A glutamate at the start of a helix, with a tyrosine on either side of it, is the most distinctive residue of this site on a PRD domain-containing protein from Clostridioides difficile. Nearby lies a patch of leucine, methionine and phenylalanine, bordered by serines and acidic residues. A 78-residue minibinder lays its first two helices across this surface.

The target sequence is: DESLLDKMSKLASHVDEKFFEVSTKIIAYAEANLNTKLYEYIYVALTDHIAFAIKRYHENITIKNDLLHEIKRIHKKEYEIGKWAVDYINKEFDVKFPVDEAGFIAMHIVNSNYKGSSKESLLITKIVKDILNIIRYYYRVEFKEDDINYDRLLTHLKFFAKRLVKKEKINDTNNEIIDIIKVKYEKDYDCAYKIKTHVEKNYDYYVSQDELLYLTLHIKRVISVLNL

The starting binder sequence is: SEEARIMEPDLREILRFAQPFLDEFRAKPLTPNDRRILLFLSAFLQDTANRHRDSQPPDVVAAFRRFAREHKALAFRN

Here is the predicted structure of the unmutated complex.
Amino acid sequence: DESLLDKMSKLASHVDEKFFEVSTKIIAYAEANLNTKLYEYIYVALTDHIAFAIKRYHENITIKNDLLHEIKRIHKKEYEIGKWAVDYINKEFDVKFPVDEAGFIAMHIVNSNYKGSSKESLLITKIVKDILNIIRYYYRVEFKEDDINYDRLLTHLKFFAKRLVKKEKINDTNNEIIDIIKVKYEKDYDCAYKIKTHVEKNYDYYVSQDELLYLTLHIKRVISVLNL
Amino acid sequence: SEEARIMEPDLREILRFAQPFLDEFRAKPLTPNDRRILLFLSAFLQDTANRHRDSQPPDVVAAFRRFAREHKALAFRN
Repeated sequence: DESLLDKMSKLASHVDEKFFEVSTKIIAYAEANLNTKLYEYIYVALTDHIAFAIKRYHENITIKNDLLHEIKRIHKKEYEIGKWAVDYINKEFDVKFPVDEAGFIAMHIVNSNYKGSSKESLLITKIVKDILNIIRYYYRVEFKEDDINYDRLLTHLKFFAKRLVKKEKINDTNNEIIDIIKVKYEKDYDCAYKIKTHVEKNYDYYVSQDELLYLTLHIKRVISVLNL
Repeated sequence: SEEARIMEPDLREILRFAQPFLDEFRAKPLTPNDRRILLFLSAFLQDTANRHRDSQPPDVVAAFRRFAREHKALAFRN
């Protein structure tokens, strides 16, 4: 619709240059820590967010981040960047933002990294949260947040959720392999099937047999390591 | 296999609109707010060039730097 330059121009007409300068520092820090380039729209989104957050602060309006716990667990690197950003903003604007703000900034970074809408990034986070809860309940296990096996599972769950939300397709299908997996990894297949049922019912996304197999194998891998 | 030399779609979009956008400001008397917008855009274009210096072709980086200079020069026109 509207070009990025049009959006930047509109932002510039109502937002002090200092907010853009602060945003560029945060974006540079984020790119360095993530070893990636963020989608250019983050300049608009982050600058606008910070300007609005400062305005709300001076109006004594407090906004809680209802997903803060999930963001800390699921988007750990982005959350750490968000904490750095809050400390930086607090110093630059002489404010005392609550930690909830680190979560909001983290999600702007997540959204930019996925090159998606704010809604898509939130859906990915919620789907991953739900899957983790299903696995936890099914096996009666807990994951340590600094556990490399948890991080590996989390990475694959993020990819799975991203493919669903973006409606991307895995091309290769082998029905003989899925029949073997059903028998050999019966418990893990059952758990993955519960995930499929949940996602299809609550989010209206189709989970293909290839995705079901993907889930089964990654769940099996993580659970096997935990039982040692 | 084509690597880091392919211009990203968002960068292409920015460059496509940079000249028409500049021309709109050239065609009219500039208010103080227009000058502020031009300086803002100049800073954005320069930052984009710096961030992509090592990952994009030199002619793409040079284009961003040229537009940054042109927006800034227009902001100080008199």

The glutamate is target E40. In the starting complex, the binder's first helix runs from this residue toward target S3, D6 and S9. The second helix crosses the nonpolar patch around target L5, M8 and F20, then reaches target Y43, E31 and K37. All structures and binding outcomes described here are computational estimates, and none has been measured. Each candidate carries one substitution in the binder and is compared with the parent sequence, the best design up to that point.

The first candidate carries R51E, and predicted affinity decreases sharply. In the parent, R51 on the second helix forms salt bridges with target E31 and E40, hydrogen bonds to the backbone of target K37, and both rests against and hydrogen bonds to target Y43. With glutamate in its place, the binder cannot be positioned reliably on the target. The likely cause is charge reversal, which puts a carboxylate between the acidic groups that the arginine bridges.

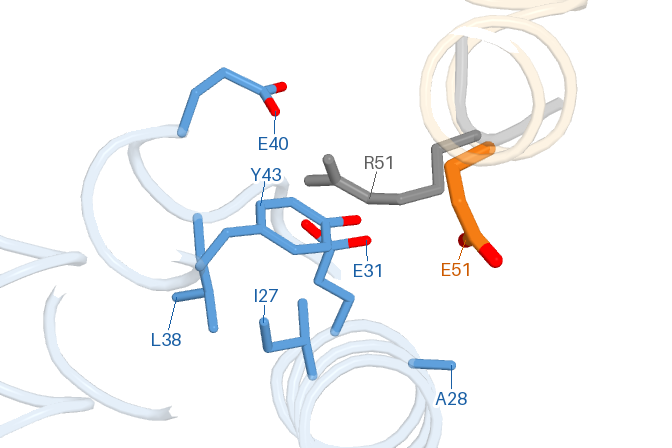
Binder R51E is laid onto the parent's pose near target E31, E40 and Y43, with the old side chain in gray, the new one in orange and target residues in blue. Throughout, dashed lines are the polar contacts of just the one model drawn; the text follows the consensus of the predictions, so the two can differ.

With E3A, predicted affinity is essentially unchanged. The position lies near the beginning of the first helix, and neither the glutamate nor the alanine keeps up a contact with the target in these models. Removing a charge that has no regular partner appears to cost little and offer little, so the parent retains E3.

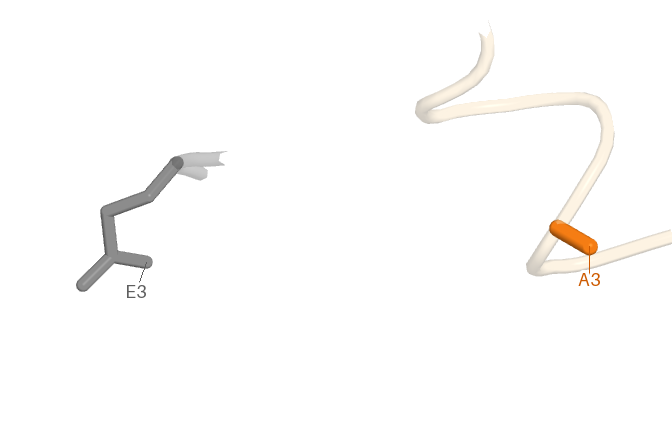
Binder E3A is shown with the old binder laid onto the new pose and no target residue near enough to draw.

The T48H candidate ranks lower than the parent sequence. Binder T48, on the second helix, only grazes target E40, and the histidine variant yields no dependable model of the complex. Losing so light a contact hardly explains the result. One possibility is that the space beside target E40 and Y43 accommodates a small threonine but not an imidazole ring.

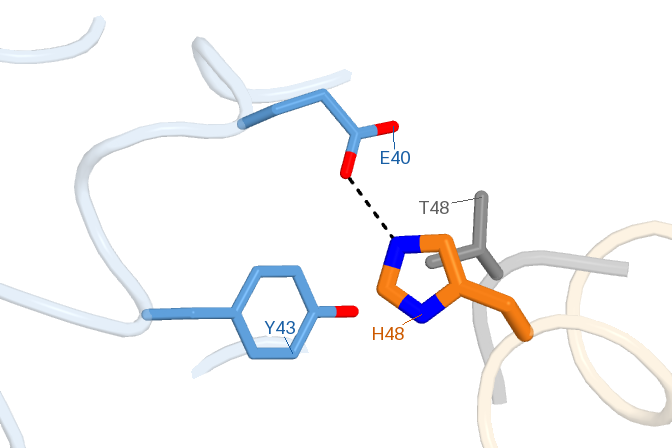
Binder T48H is shown beside target E40 and Y43.

Substituting R51K decreases predicted affinity. Lysine keeps the positive charge facing target E31 and E40, yet the candidate has no well-defined binding geometry. Arginine's flat guanidinium group donates hydrogen bonds in several directions, and the shorter lysine probably cannot serve those acids, target Y43 and the target backbone together. Since the loss is smaller than with glutamate, charge seems to supply part of what this position needs.

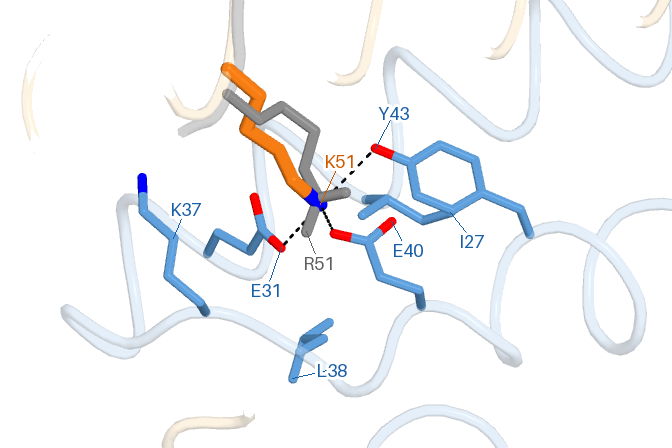
Binder R51K is shown among target I27, E31, K37, L38, E40 and Y43.

On the first helix, I14Y ranks far lower. The parent's isoleucine nestles against target L4, L5 and E40, where the nonpolar patch meets the glutamate. The tyrosine variant gives no trustworthy arrangement from which to read new contacts. A long, rigid ring with a polar tip may be too much for a space that suits a compact aliphatic side chain.

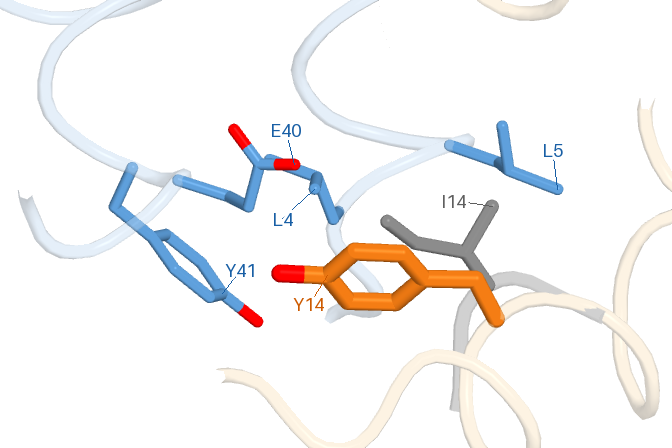
Binder I14Y is shown with target L4, L5, E40 and Y41.

For H52Y, on the second helix, predicted affinity decreases. Binder H52 lies against target K37 and hydrogen bonds to target E40, whereas the placement of the tyrosine variant is uncertain. Tyrosine is also aromatic and can also donate a hydrogen bond, but its donor sits farther from the backbone and plausibly overshoots the glutamate. The starting design remains the parent sequence.

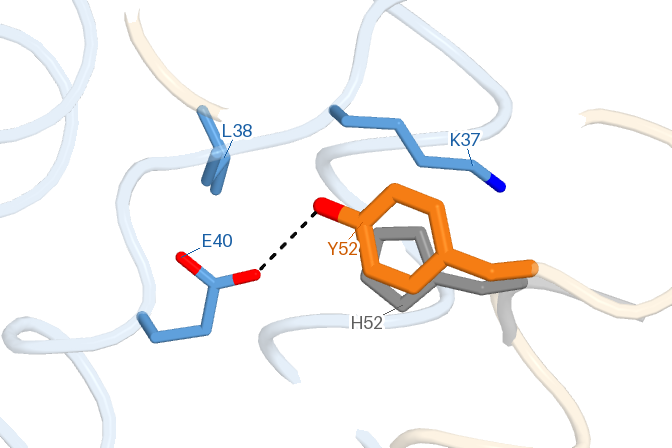
Binder H52Y is shown next to target K37, L38 and E40.

The next candidate carries D10H, and predicted affinity increases greatly. Binder D10, on the first helix, touches target Y39 and E40 and hydrogen bonds to the backbone of E40, at the price of holding its negative charge close to that of the glutamate. Histidine preserves those contacts, adds a hydrogen bond to the E40 side chain and reaches target Y41.

Elsewhere, binder M7 settles against target K37 and Y39, and binder F44 gains a contact with target E40 while binder L11 loses its own. The improvement probably comes from exchanging a repulsion for a hydrogen bond, with help from the added packing. D10H is carried forward into the parent sequence.

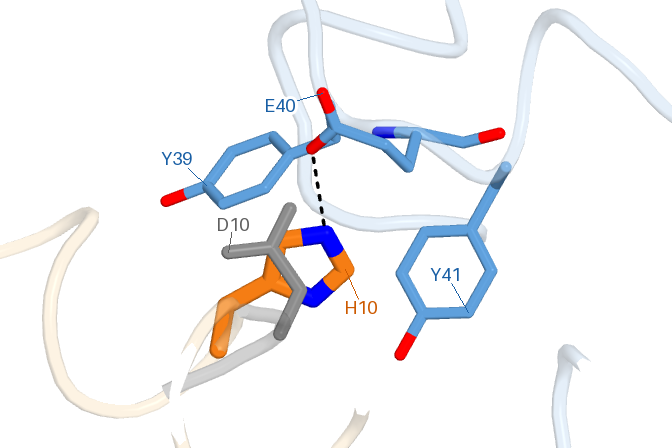
Binder D10H is shown against target Y39, E40 and Y41.

Against this parent, L45V ranks lower. Leucine and valine alike make only glancing contact with target L5 from the second helix, so the direct contact does not explain the difference. Other contacts disappear, however: binder I14 with target L5, binder F40 with target L11, and the packing of binder D47 against target Y43. Valine is shorter, branches close to the backbone and is less suited to helices, so it may unsettle the support for these residues.

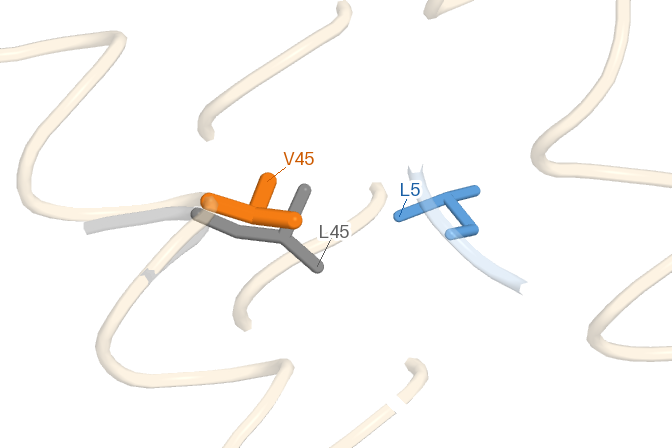
Binder L45V is shown near target L5.

Predicted affinity increases with F21M. On the first helix, binder F21 lies against target L5, D6 and S9. Methionine keeps the contacts with L5 and D6 and gives up S9, while at the other end of the helix binder E3 now meets target K37. These changes offer no clear explanation, although a flexible chain may fit this partly polar rim more easily than a phenyl ring. M21 joins H10 in the parent sequence.

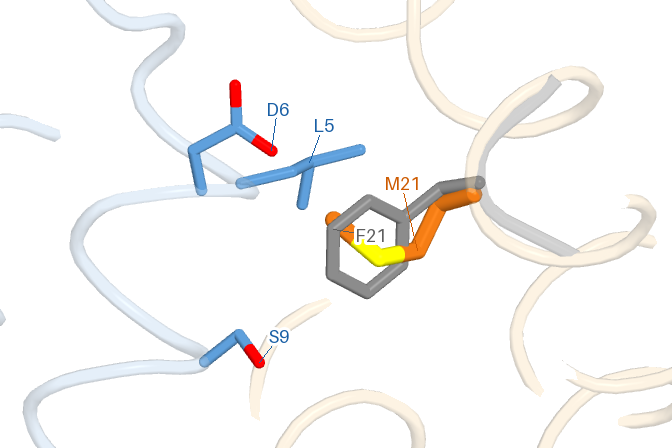
Binder F21M is shown with target L5, D6 and S9.

The R51W candidate ranks far lower. In the current parent, binder R51 retains its salt bridges and hydrogen bonds, and it also lies along target I27 and E31 and hydrogen bonds to the backbone of target L38. No reliable complex emerges with tryptophan. Its indole is large and planar but uncharged, and it presumably crowds the site while leaving the target's acids without their partner.

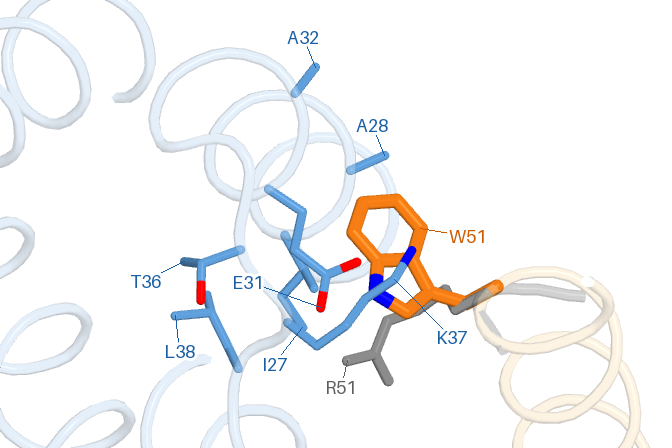
Binder R51W is laid onto the parent's pose near target I27, E31, K37 and L38.

With H10L, predicted affinity decreases. Leucine still touches target Y39 and picks up target K115, but it loses the histidine's contacts with target E40 and Y41, including the hydrogen bonds. Binder D47 also parts from target T24, and binder R51 from target I27. Leucine carries no negative charge either, so the comparison suggests that histidine does more than relieve repulsion, and that its polar ring is useful in itself.

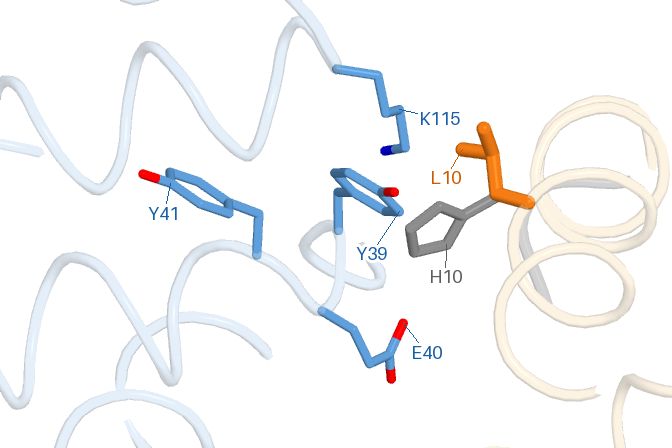
Binder H10L is shown with target Y39, E40, Y41 and K115.

Substituting F40G on the second helix brings a large decrease in predicted affinity. The parent's phenyl ring sits among target M8, L11, A12 and F20, and without it the model finds no convincing way to seat the binder. Glycine would leave this hydrophobic surface uncovered, and its flexible backbone may also weaken the helix. This substitution cannot separate the two effects.

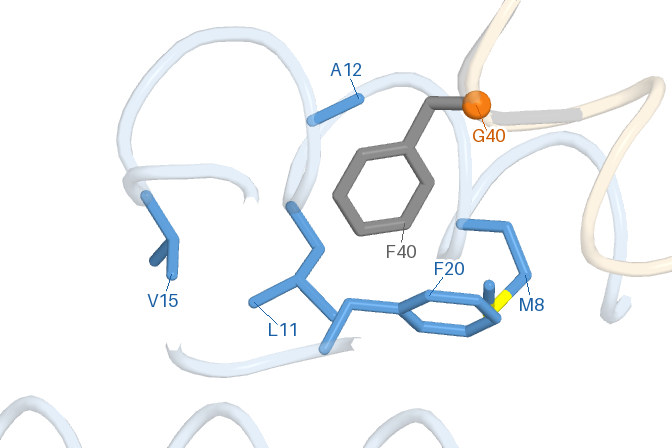
Binder F40G is laid onto the parent's pose among target M8, L11, A12, V15 and F20.

One helical turn along, F44R ranks far below the parent sequence. Binder F44 occupies the middle of the interface, touching target L5, M8, F20, E40 and Y43, and the arginine variant has no dependable bound structure. Although target E40 is close, most of the surroundings are nonpolar. Burying a charged group there probably costs more than pairing with the glutamate could repay.

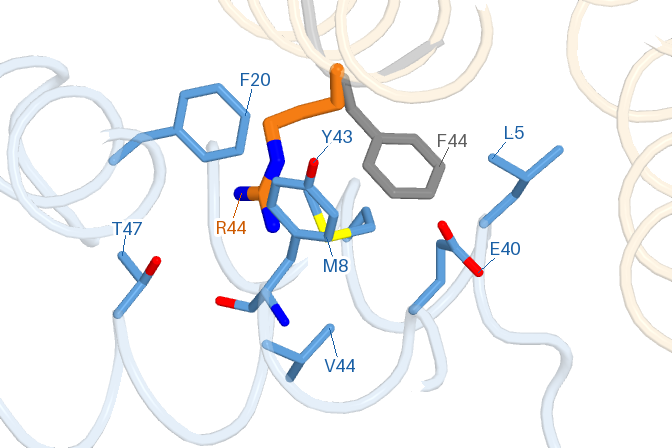
Binder F44R is laid onto the parent's pose near target L5, M8, F20, E40 and Y43.

When R51E is made in the parent that carries H10 and M21, predicted affinity again decreases steeply. Glutamate cannot reproduce the arginine's salt bridges to target E31 and E40, and the binder's position is once more unresolved. The gains on the first helix evidently do not compensate for a reversed charge on the second.

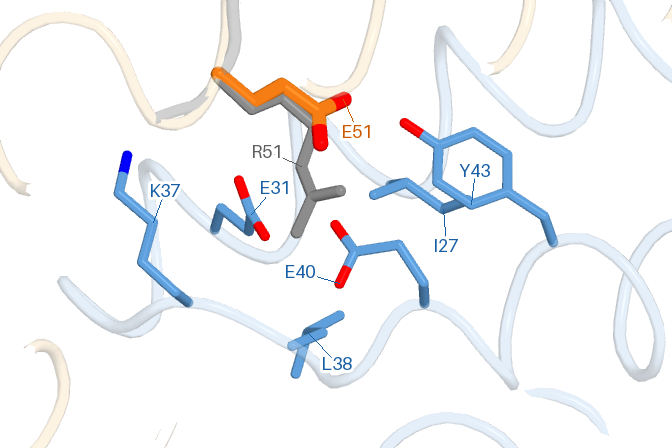
Binder R51E is laid onto the parent's pose among target I27, E31, K37, L38, E40 and Y43.

The M21K candidate ranks higher. Lysine keeps the methionine's contacts with target L5 and D6 and adds a salt bridge to D6. Its hydrocarbon stem can lie against the leucine while its charged tip meets the aspartate, which plausibly explains why it outranks both nonpolar residues tried here. Binder E3 and I6 also gain contacts with target Y114, and binder E24 comes near the like charge of target D6 without cancelling the advantage. K21 is carried forward.

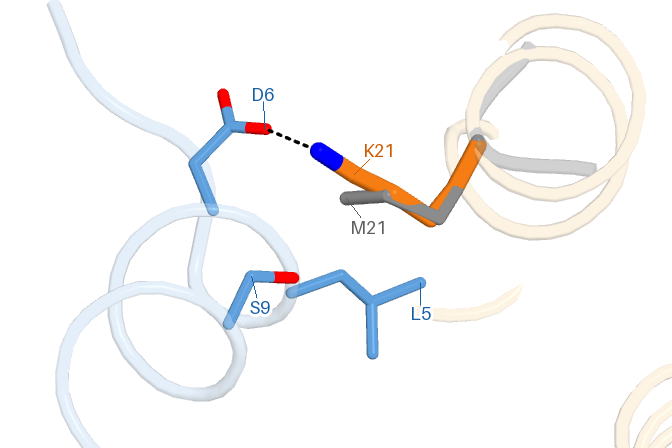
Binder M21K is shown beside target L5, D6 and S9.

With L45R, predicted affinity decreases greatly. Binder L45 only brushes target L5, yet the arginine variant cannot be placed with any certainty, so contacts with the target again fall short of an explanation. Together with the valine result, this suggests that leucine helps hold the binder's helices in shape, in a space that tolerates a long charged side chain even less than a short nonpolar one.

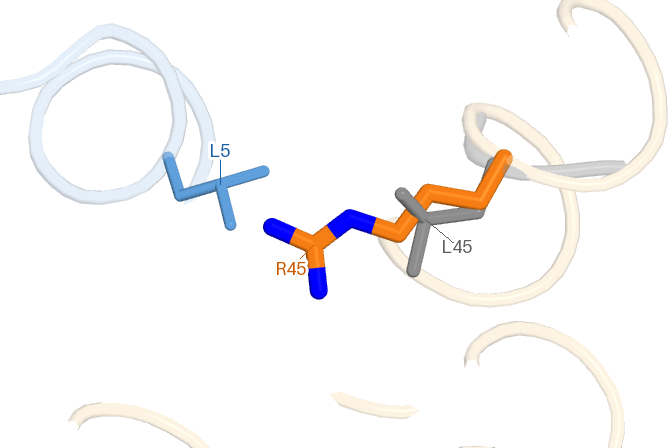
Binder L45R is laid onto the parent's pose near target L5.

The best design overall combines D10H with F21K, the latter reached by way of methionine. It ranks far higher than the starting design, and its interface is predicted with confidence.

Its sequence is: SEEARIMEPHLREILRFAQPKLDEFRAKPLTPNDRRILLFLSAFLQDTANRHRDSQPPDVVAAFRRFAREHKALAFRN

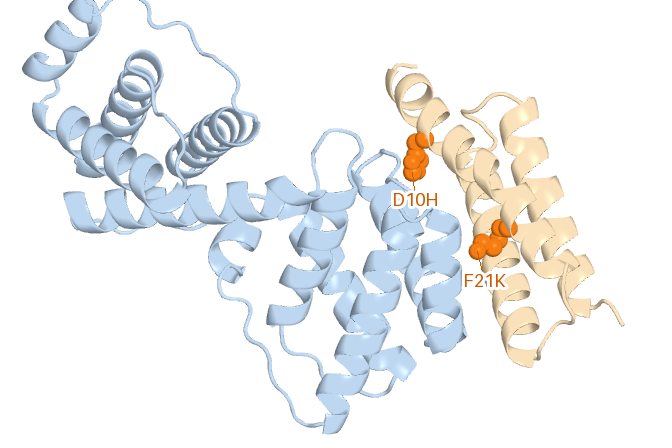
The whole final complex is shown with the target in pale blue, the binder in pale orange and the changed side chains, binder H10 and K21, as orange spheres.

Against this target, the predictions favor a nonpolar center flanked by side chains that complement the target's acids. Binder F40 and F44 cover the patch around target M8 and F20, and the compact binder I14 fits against target L4 and L5. Around target E40, the preferred binder residues are histidines at positions 10 and 52, both hydrogen bonding to the glutamate, and arginine at position 51, which bridges it to target E31 and is not matched by lysine. At the opposite rim, binder position 21 does best with lysine, which offers a flexible stem to target L5 and a positive charge to target D6.

The predictions disfavor acidic residues at binder positions 10 and 51, as well as leucine at 10 or tryptophan at 51 in place of the side chains that bond to target E40. They also argue against stripping the ring from binder position 40, placing arginine at 44 or 45, and fitting bulkier rings into 14, 48 or 52. Binder T48 and L45 are best retained among the residues tried, a reminder that light contact with the target does not make a position free to change.